Nanobody variants against dihydrodipicolinate reductase

The starting design is a 121-residue nanobody modelled against dihydrodipicolinate reductase from Pseudomonadota, or possibly one domain of it.

Target sequence: MRRIALAAMMMPAMAFAESWLPLTGDEVRSALEARTLIYDNGARQEFLPSGRTLYSAGEDSWGYWRVEGDRYCSTWPPSDLWACYALERSGDKLRFVGASGDVIQGVYAE

Starting design: QVQLVESGGGLVQPGGSLRLSCAASGFSVGFSAMTWVRQAPGKGPEWIATIEFFGATHYADSTKGRFTISRDNAKNTLYLQMTSLKPEDTALYYCARVYLYEDEEEPNEYRGPGTQVTVSS

The predicted pose of the binder on its target:
């Protein structure tokens, strides 16, 4: 009993950055709709209630977005194919997780 | 001054492979959605593949499974790996940025001069 309690007290605090919670469909929509994100690379993305999305990285690119199930999906002309991403939250941070495990992370601009 | 310069085209036999390169300057390919387009003589442009801002890739049905789009952000370069080439793949190949939006004319710096791919026995 004392050995277990001491081991728990000795556990490092490095787990704080690992707590990423997946969002559900309503949470994905609430996290994005009418919001602007700033990504780690400095690019910005605005998600309009109309289903349009604006990606800005020195210049603007327009696409379309929607929520399908628990995922954010977008398409960027001239392509008409959709890519979908899980959305996860950790405190003030959001991240998009691709099918291959690629991660794009950002924070809210506002 | 945005510039795109394609290279790596050439003459290849059916069933062969080529890797096209698109060197970019004046902007970052890693922050942009990028695309490959081809144009055969006497035909309109045909979309081939796109890599999006988050790295997702899409392919036209005509090239799906044979072509792979990729990028190297450190070299600011876009690639098209082509395999199982067919005579129908003969075309001038261009790289381009995704269209920005409708209230401005598309500048010429969206596309390079292209690189010729010729597939012939």
């Amino acid at each position: 009993m004392r050995r277990i309690a001491l081991a728990a007290m000795m556990m490092p605090a490095m787990a704080f950055a690992e707590s990423w919670l997946p969002l559900t469909g309503d949470e994905v929509r609430s996290a994005l709709e009418a919001r602007t994100l700033i990504y780690d690379n400095g690019a910005r993305q605005e998600f309009l209630p109309s289903g349009r999305t604006l990606y800005s990285a020195g210049e603007d690119s327009w696409g379309y977005w929607r929520v399908e199930g628990d995922r954010y999906c977008s398409t960027w002309p001239p392509s008409d194919l959709w890519a979908c991403y899980a959305l996860e939250r950790s405190g003030d941070k959001l991240r998009f997780v691709g099918a291959s495990g690629d991660v794009i992370q950002g924070v809210y601009a506002e | 001054q945005v510039q795109l310069v394609e290279s790596g085209g050439g003459l290849v036999q059916p069933g062969g492979s080529l890797r096209l390169s698109c060197a970019a300057s004046g902007f970052s390919v890693g922050f942009s959605a990028m695309t490959w387009v081809r144009q055969a003589p006497g035909k309109g442009p045909e979309w081939i593949a796109t890599i999006e801002f988050f790295g997702a890739t899409h392919y036209a049905d005509s090239t799906k499974g044979r072509f792979t789009i990729s990028r190297d952000n450190a070299k600011n370069t876009l690639y098209l790996q082509m395999t199982s080439l067919k005579p129908e793949d003969t075309a001038l190949y261009y790289c381009a940025r995704v269209y920005l939006y409708e209230d401005e004319e598309e500048p010429n710096e969206y596309r390079g001069p292209g690189t010729q791919v010729t597939v012939s026995s």

Numbering runs sequentially along each chain and follows no antibody scheme. Every structure and outcome here is a computational prediction, not a measurement.

In the binder's CDR2 loop, Phe54 sits among the target's strand residues Tyr39, Tyr85, Phe96 and Ile104, while Phe53 lies against target Tyr55, Ser61 and Trp76. That tryptophan, on a target loop, also meets the binder's Glu52 and Val98. In CDR3, Arg97 forms a salt bridge with target Glu59, and Leu100 makes a backbone-to-backbone hydrogen bond with target Trp62. Each step mutates the parent, meaning the best binder design so far.

1. If the binder carries serine in place of Phe54 and isoleucine in place of Arg97, does binding get stronger? Result: No, it is predicted to weaken greatly, and the parent stays. The variant cannot be placed reliably on the target. Serine gives up the ring that fits the hydrophobic patch around target Phe96, and isoleucine cannot form a salt bridge with target Glu59. Either loss could be responsible.

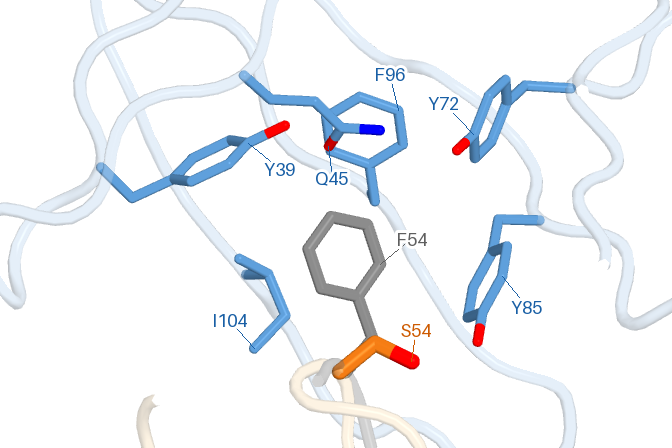
Serine in place of Phe54, laid onto the parent's pose near target Tyr39, Tyr85, Phe96 and Ile104, with the old side chain gray, the new one orange and target residues blue. These views use one predicted model apiece and draw its polar contacts as dashes; a bond that most other predictions lack is treated as absent in the text.

2. What is the verdict on tryptophan in place of His58? Result: Unfavourable, with weaker predicted binding. In the parent, this CDR2 histidine rests on target Leu81 and Ala83. The larger indole may not fit there, though the variant's position is too uncertain to show a clash. Histidine stays.

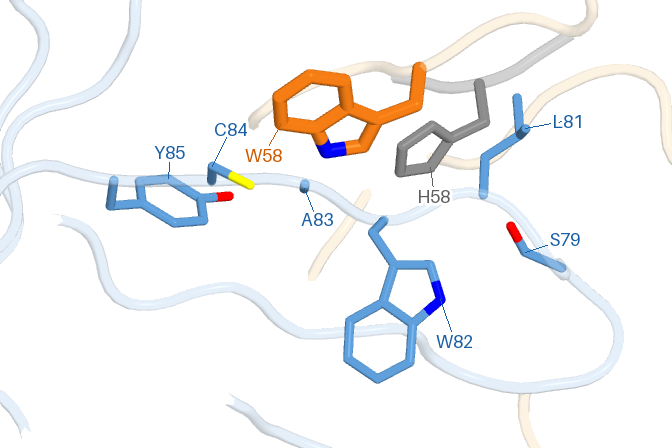
Tryptophan in place of His58, with target Leu81, Trp82 and Ala83.

3. Should we expect aspartate in place of Glu52 and proline in place of Phe53 to leave binding intact, or change it? Result: Change it, much for the worse in the prediction, so neither is kept. Both original residues touch target Trp76, and no dependable arrangement emerges without them. Aspartate shortens the reach, while proline removes an aromatic ring and may distort CDR2.

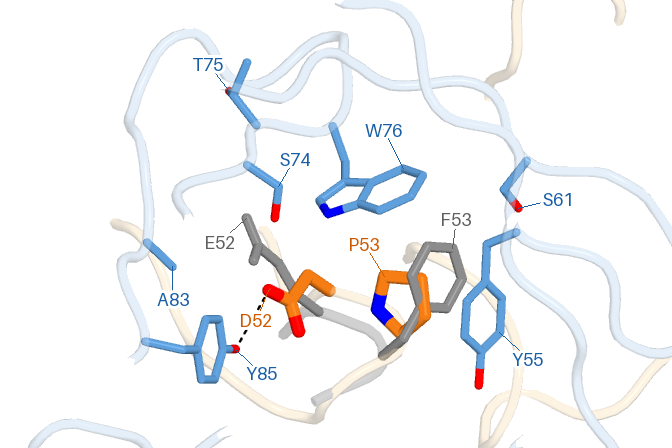
Aspartate in place of Glu52 and proline in place of Phe53, with target Tyr55, Ser61 and Trp76.

4. With isoleucine in place of Ala33, does the binder hold more tightly? Result: Yes, predicted binding is far stronger, and this becomes the parent. The CDR1 alanine has no consistent partner, whereas isoleucine reaches target Trp76, probably filling space beside the indole. CDR3 gains too: Leu100 adds a backbone hydrogen bond to target Ser61 and leans on target Trp62, and Pro107 meets target Pro77.

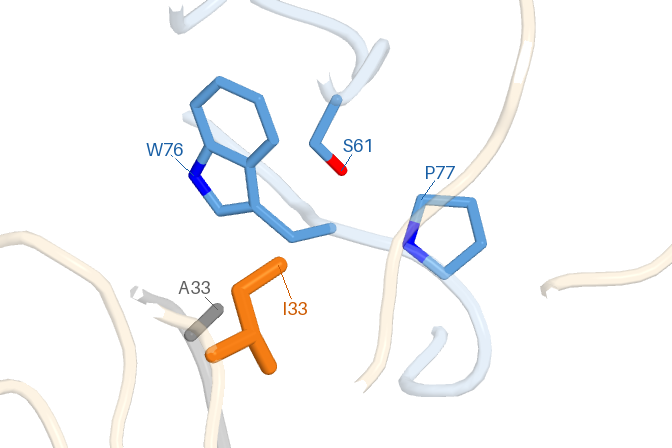
Isoleucine in place of Ala33, with target Ser61, Trp76 and Pro77.

5. How should we judge lysine in place of Pro107? Result: Unfavourably, as modelled binding weakens. The CDR3 proline nestles against target Pro77 and Pro78, while lysine finds no lasting contact. Elsewhere contacts shift: binder Val98 leaves target Pro78, for example, and binder Glu104 gains a hydrogen bond to target Tyr64. A compact nonpolar ring seems to suit the target's prolines better than a flexible, charged chain, and it stays.

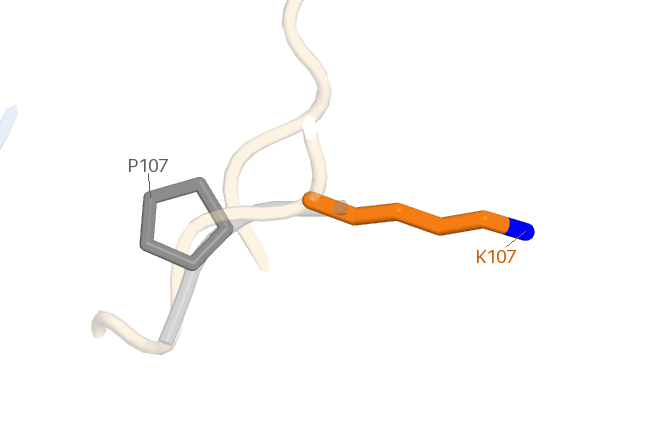
Lysine in place of Pro107, with the parent laid onto the new pose and no target residue near enough to draw.

6. Does glutamine in place of Arg97 preserve binding, or alter it? Result: It alters predicted binding for the worse, so arginine remains. In this parent, arginine lies against target Glu59. Glutamine makes no regular contact, and binder Phe31 also loses target Ala57. A long, positive side chain is plausibly the better partner for that glutamate.

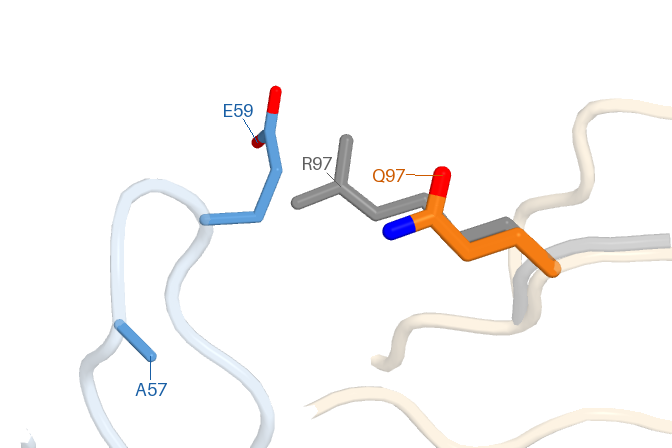
Glutamine in place of Arg97, with target Ala57 and Glu59.

7. Would arginine in place of Glu52 and leucine in place of Pro107 strengthen binding? Result: No, computed binding falls sharply, and both are dropped. One mutation reverses a charge beside target Trp76, and the other removes the ring facing target Pro77 and Pro78. With no trustworthy structure of the complex and both made together, their effects cannot be separated.

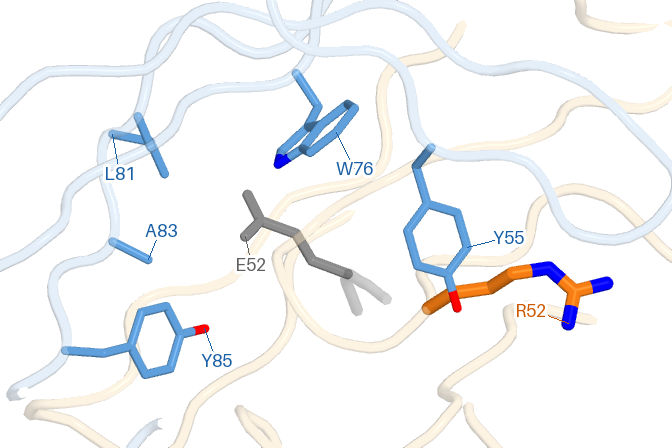
Arginine in place of Glu52, with target Tyr55, Trp76 and Tyr85.

8. What is the verdict on tyrosine in place of Phe53 with glutamate in place of Pro107? Result: Unfavourable, with binding predicted to weaken. Tyrosine keeps the phenylalanine's partners and adds a hydrogen bond to target Ser61. Glutamate holds target Pro78 but loses Pro77, and CDR3 packing against target Glu59 and Trp62 lapses. These losses suggest a cost at position 107, without clearing the tyrosine. The parent stands.

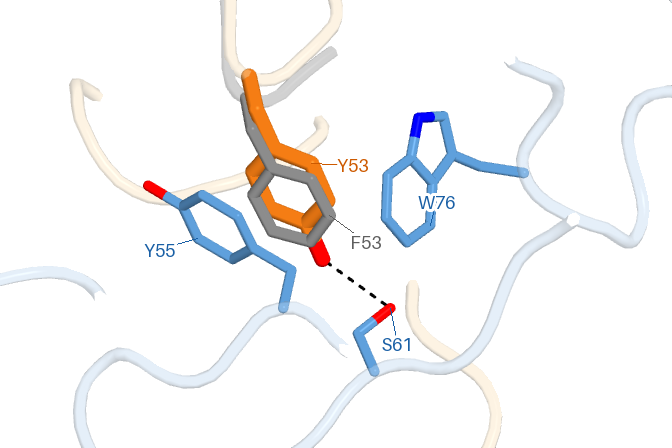
Tyrosine in place of Phe53, with target Tyr55, Ser61 and Trp76.

9. If the binder has methionine in place of Phe53, does binding improve? Result: No, it is expected to weaken instead. Methionine still reaches target Tyr55 and Trp76 but misses Ser61, and new hydrogen bonds from binder Phe31 and Arg97 apparently do not compensate. A flat ring probably fits this aromatic site better than a flexible chain, and phenylalanine is retained.

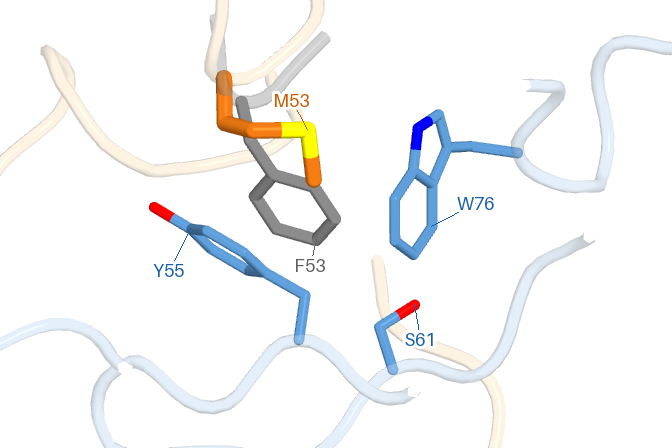
Methionine in place of Phe53, with target Tyr55, Ser61 and Trp76.

10. Should arginine in place of Phe53 leave binding intact, or change it? Result: Change it, with a large predicted loss. Arginine touches target Tyr55 and hydrogen-bonds to target Ser61, but neither it nor binder Glu52 now lies against target Trp76. Binder Arg97 regains its salt bridge with target Glu59, yet covering the tryptophan appears to matter more. The mutation is discarded.

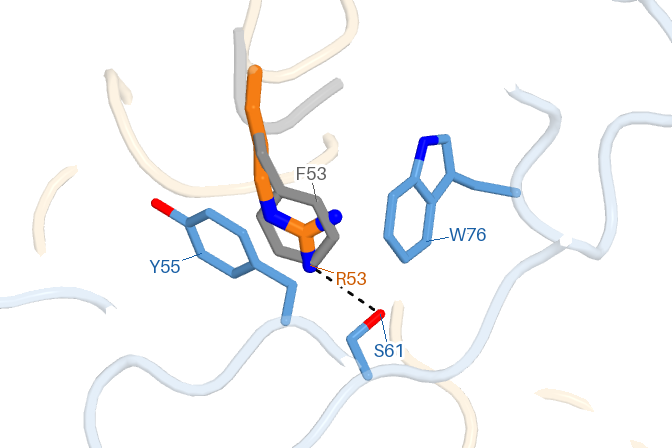
Arginine in place of Phe53, with target Tyr55, Ser61 and Trp76.

11. Does valine in place of Ala56 make binding stronger? Result: No, modelled binding weakens, and alanine stays. This CDR2 alanine only grazes target Ala83 and Tyr85, whereas valine presses against both. The contacts do not explain the loss, a reminder that more packing need not mean a better design.

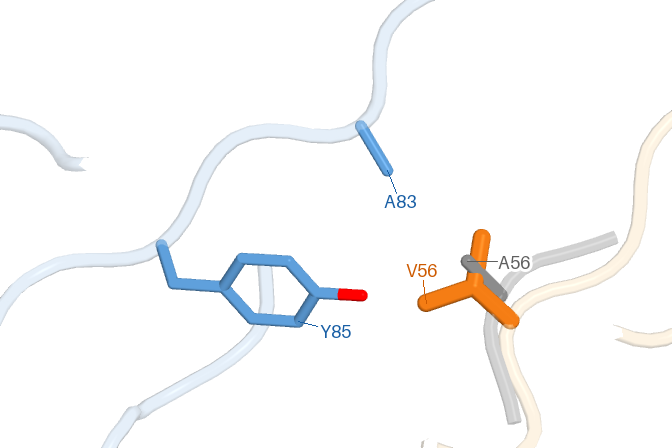
Valine in place of Ala56, with target Ala83 and Tyr85.

12. How does threonine in place of Phe31 fare? Result: Favourably: predicted binding improves, and threonine joins Ile33 in the new parent. Both the old and new CDR1 residues touch target Asn41 and Ala57, so the contacts offer no clear reason. Perhaps a small polar side chain suits these target loops better than a bulky hydrophobic ring.

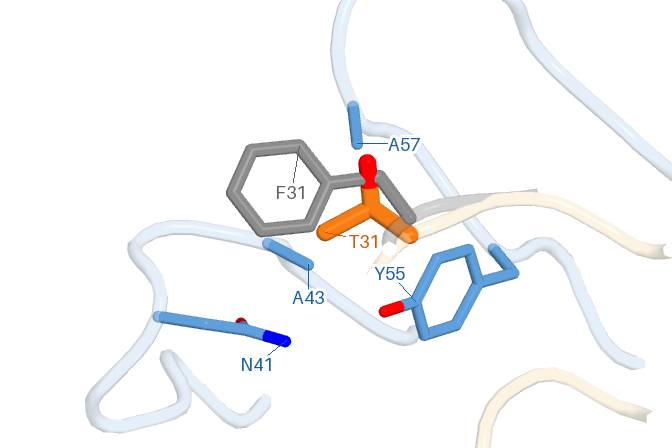
Threonine in place of Phe31, with target Asn41, Tyr55 and Ala57.

13. Do valines in place of both Phe53 and Phe54 maintain binding, or change it? Result: They make it far worse in the prediction, and the parent is kept. The variant finds no convincing seat on the target. Valine is hydrophobic but probably too short to replace the rings that reach target Trp76 and Phe96, although neither mutation is tested alone.

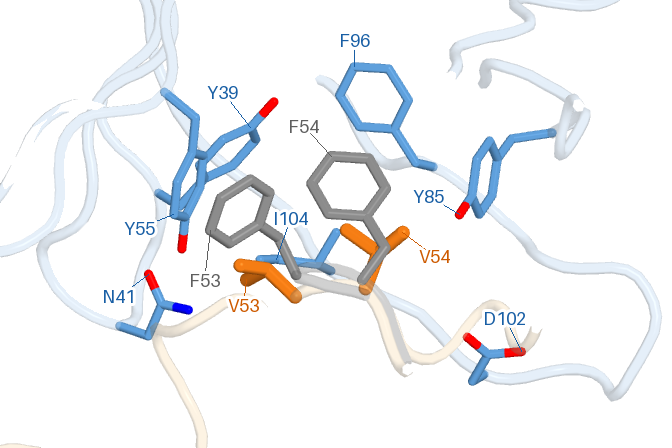
Valines in place of Phe53 and Phe54, with target Tyr39, Tyr55, Tyr85 and Phe96.

14. What if the binder carries leucine in place of Phe54 and methionine in place of Glu109: is binding stronger? Result: No, it is computed to be weaker, so neither carries forward. Leucine keeps target Tyr85, Phe96 and Ile104 but loses Tyr39, and neighbouring contacts rearrange. Position 109, in CDR3, has no stable partner either way. Incomplete filling of the patch is a plausible cause, though methionine may contribute.

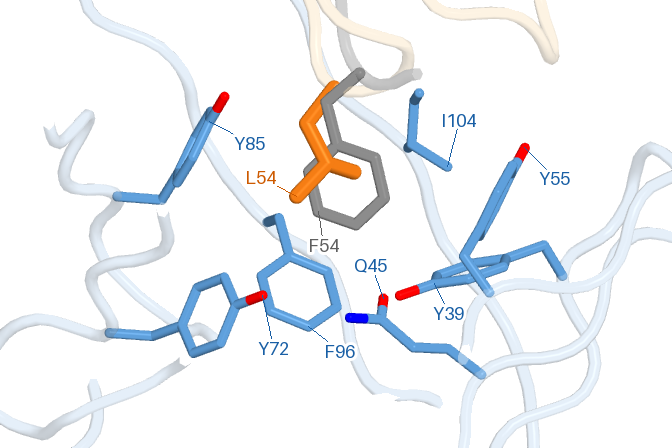
Leucine in place of Phe54, with target Tyr39, Tyr85, Phe96 and Ile104.

15. What is the verdict on leucine in place of Ile33 and glycine in place of Tyr101? Result: Favourable: modelled binding improves, and both enter the parent. Leucine keeps the contact with target Trp76. Glycine, in CDR3, gives up the tyrosine's hydrogen bond to target Glu59 and just brushes target Trp62, while binder Leu100 loses its bond to target Ser61. The contacts leave the gain unexplained, and neither mutation can be credited alone.

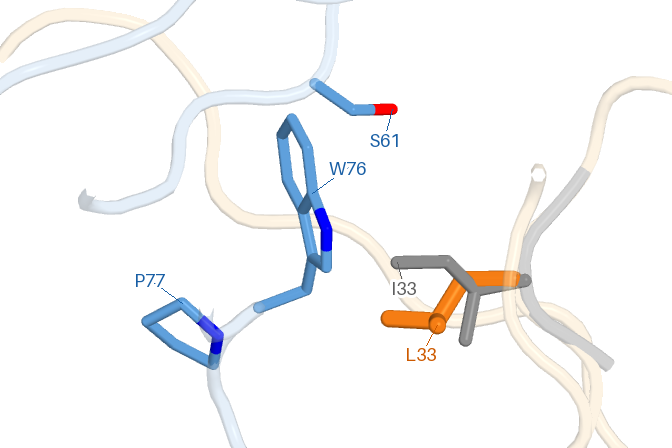
Leucine in place of Ile33, with target Ser61, Trp76 and Pro77.

16. Should we expect isoleucine in place of Phe53 and valine in place of Leu100 to leave binding as it is? Result: No, it is predicted to become much worse, and both are set aside. Isoleucine retains target Tyr55 and Trp76 but loses Ser61. Valine preserves the backbone bond to target Trp62 and the contact with target Pro77, though binder Pro107 slips off that proline. The missing aromatic ring may matter, but so may the valine.

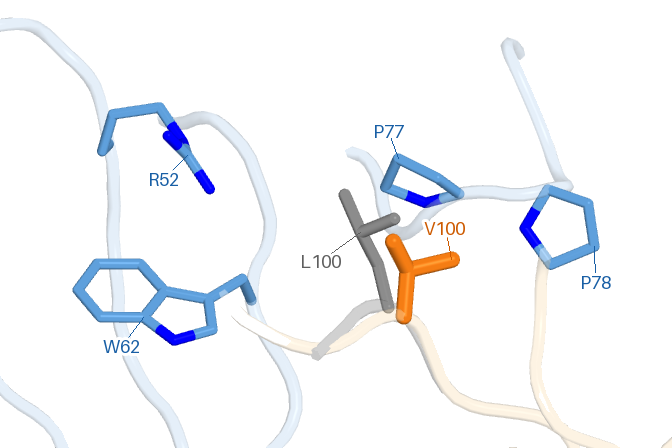
Valine in place of Leu100, with target Trp62, Pro77 and Pro78.

17. On the present parent, would arginine in place of Phe53 strengthen binding? Result: No, predicted binding weakens, though less steeply than in step 10. Arginine again hydrogen-bonds to target Ser61, and again both it and binder Glu52 lack contact with target Trp76, the likely cost. Binder Glu102 also approaches target Asp60, a possible repulsion. Phenylalanine stays.

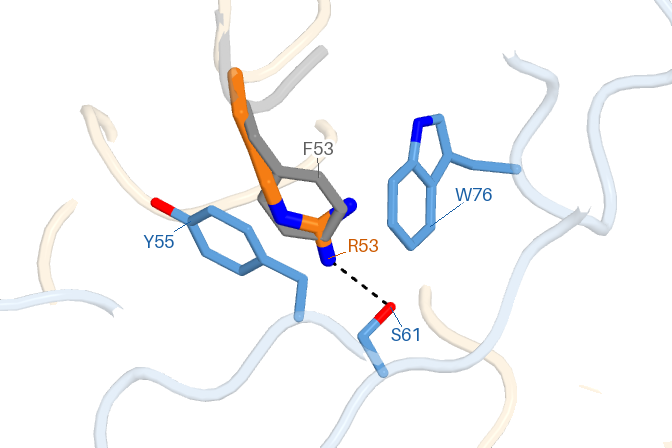
Arginine in place of Phe53, beside target Tyr55, Ser61 and Trp76.

18. How do we rate proline in place of Glu52? Result: Very unfavourably, with far weaker computed binding, so glutamate remains. Glutamate lies along target Trp76, whereas proline has no persistent contact. Here position 52 changes alone, which shows that it matters in the prediction, perhaps through packing and perhaps because proline constrains the backbone ahead of the binder's Phe53 and Phe54.

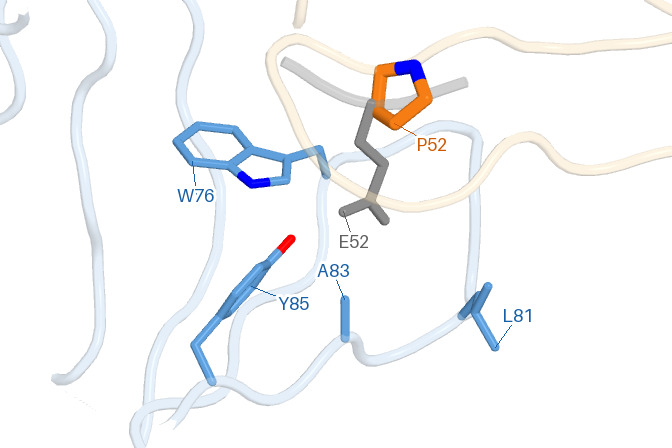
Proline in place of Glu52, with target Trp76, Leu81, Ala83 and Tyr85.

19. Do proline in place of Phe53 and phenylalanine in place of Leu100 leave binding intact, or change it? Result: They change it, with a large predicted decline, and the parent holds. Proline keeps target Tyr55 but loses Ser61 and Trp76. Phe100 retains the leucine's contacts and adds target Pro78 and a backbone hydrogen bond to target Ser61, while binder Val98 and Pro107 lose target Pro78 and Pro77, respectively. The gains seemingly cannot offset the lost packing.

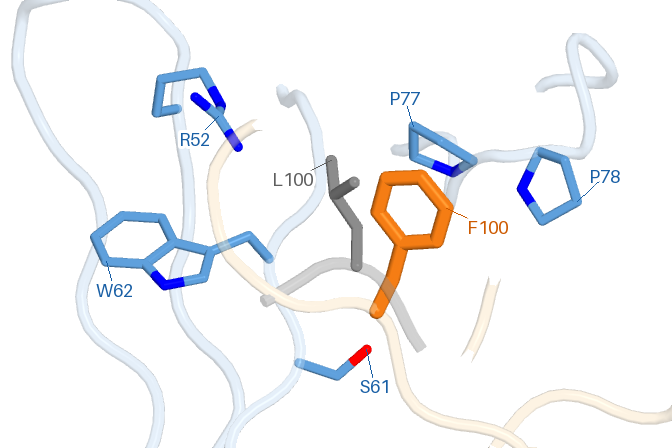
Phenylalanine in place of Leu100, with target Ser61, Trp62, Pro77 and Pro78.

The best design overall is the parent from step 15, predicted to bind far better than the start. It has threonine in place of Phe31, leucine in place of Ala33 and glycine in place of Tyr101.

Final design: QVQLVESGGGLVQPGGSLRLSCAASGFSVGTSLMTWVRQAPGKGPEWIATIEFFGATHYADSTKGRFTISRDNAKNTLYLQMTSLKPEDTALYYCARVYLGEDEEEPNEYRGPGTQVTVSS

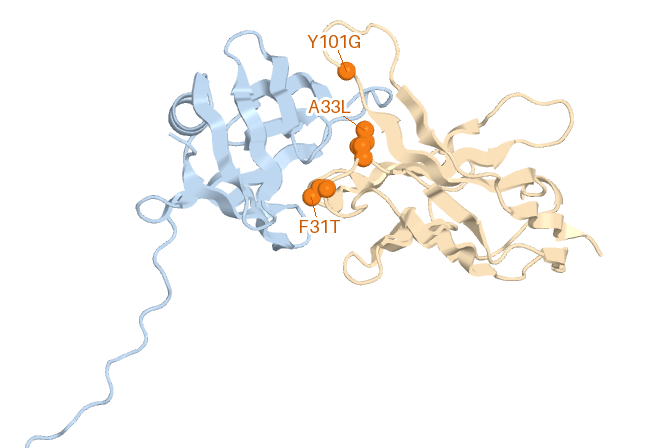
The whole final complex, with the target pale blue, the binder pale orange and side chains that differ from the start as orange spheres.

So what does this target want from a binder? The predictions favour aromatic rings in CDR2: Phe53 against target Tyr55, Ser61 and Trp76, and Phe54 against target Tyr39, Tyr85, Phe96 and Ile104, although position 54 is only varied alongside other mutations. They also favour surrounding target Trp76, with binder Glu52 retained and isoleucine or leucine at binder position 33.

In CDR3, the preferred design keeps Arg97 beside target Glu59, Pro107 against target Pro77 and Pro78, and the Leu100 backbone bonded to target Trp62. Elsewhere on the binder, the smaller option does better: threonine at 31, alanine at 56 and histidine at 58.

The predictions disfavour nonaromatic residues at binder position 53, proline at 52, glutamine at 97, lysine at 107 and added bulk at 56 or 58. They also suggest that a new hydrogen bond is a poor trade for packing against target Trp76.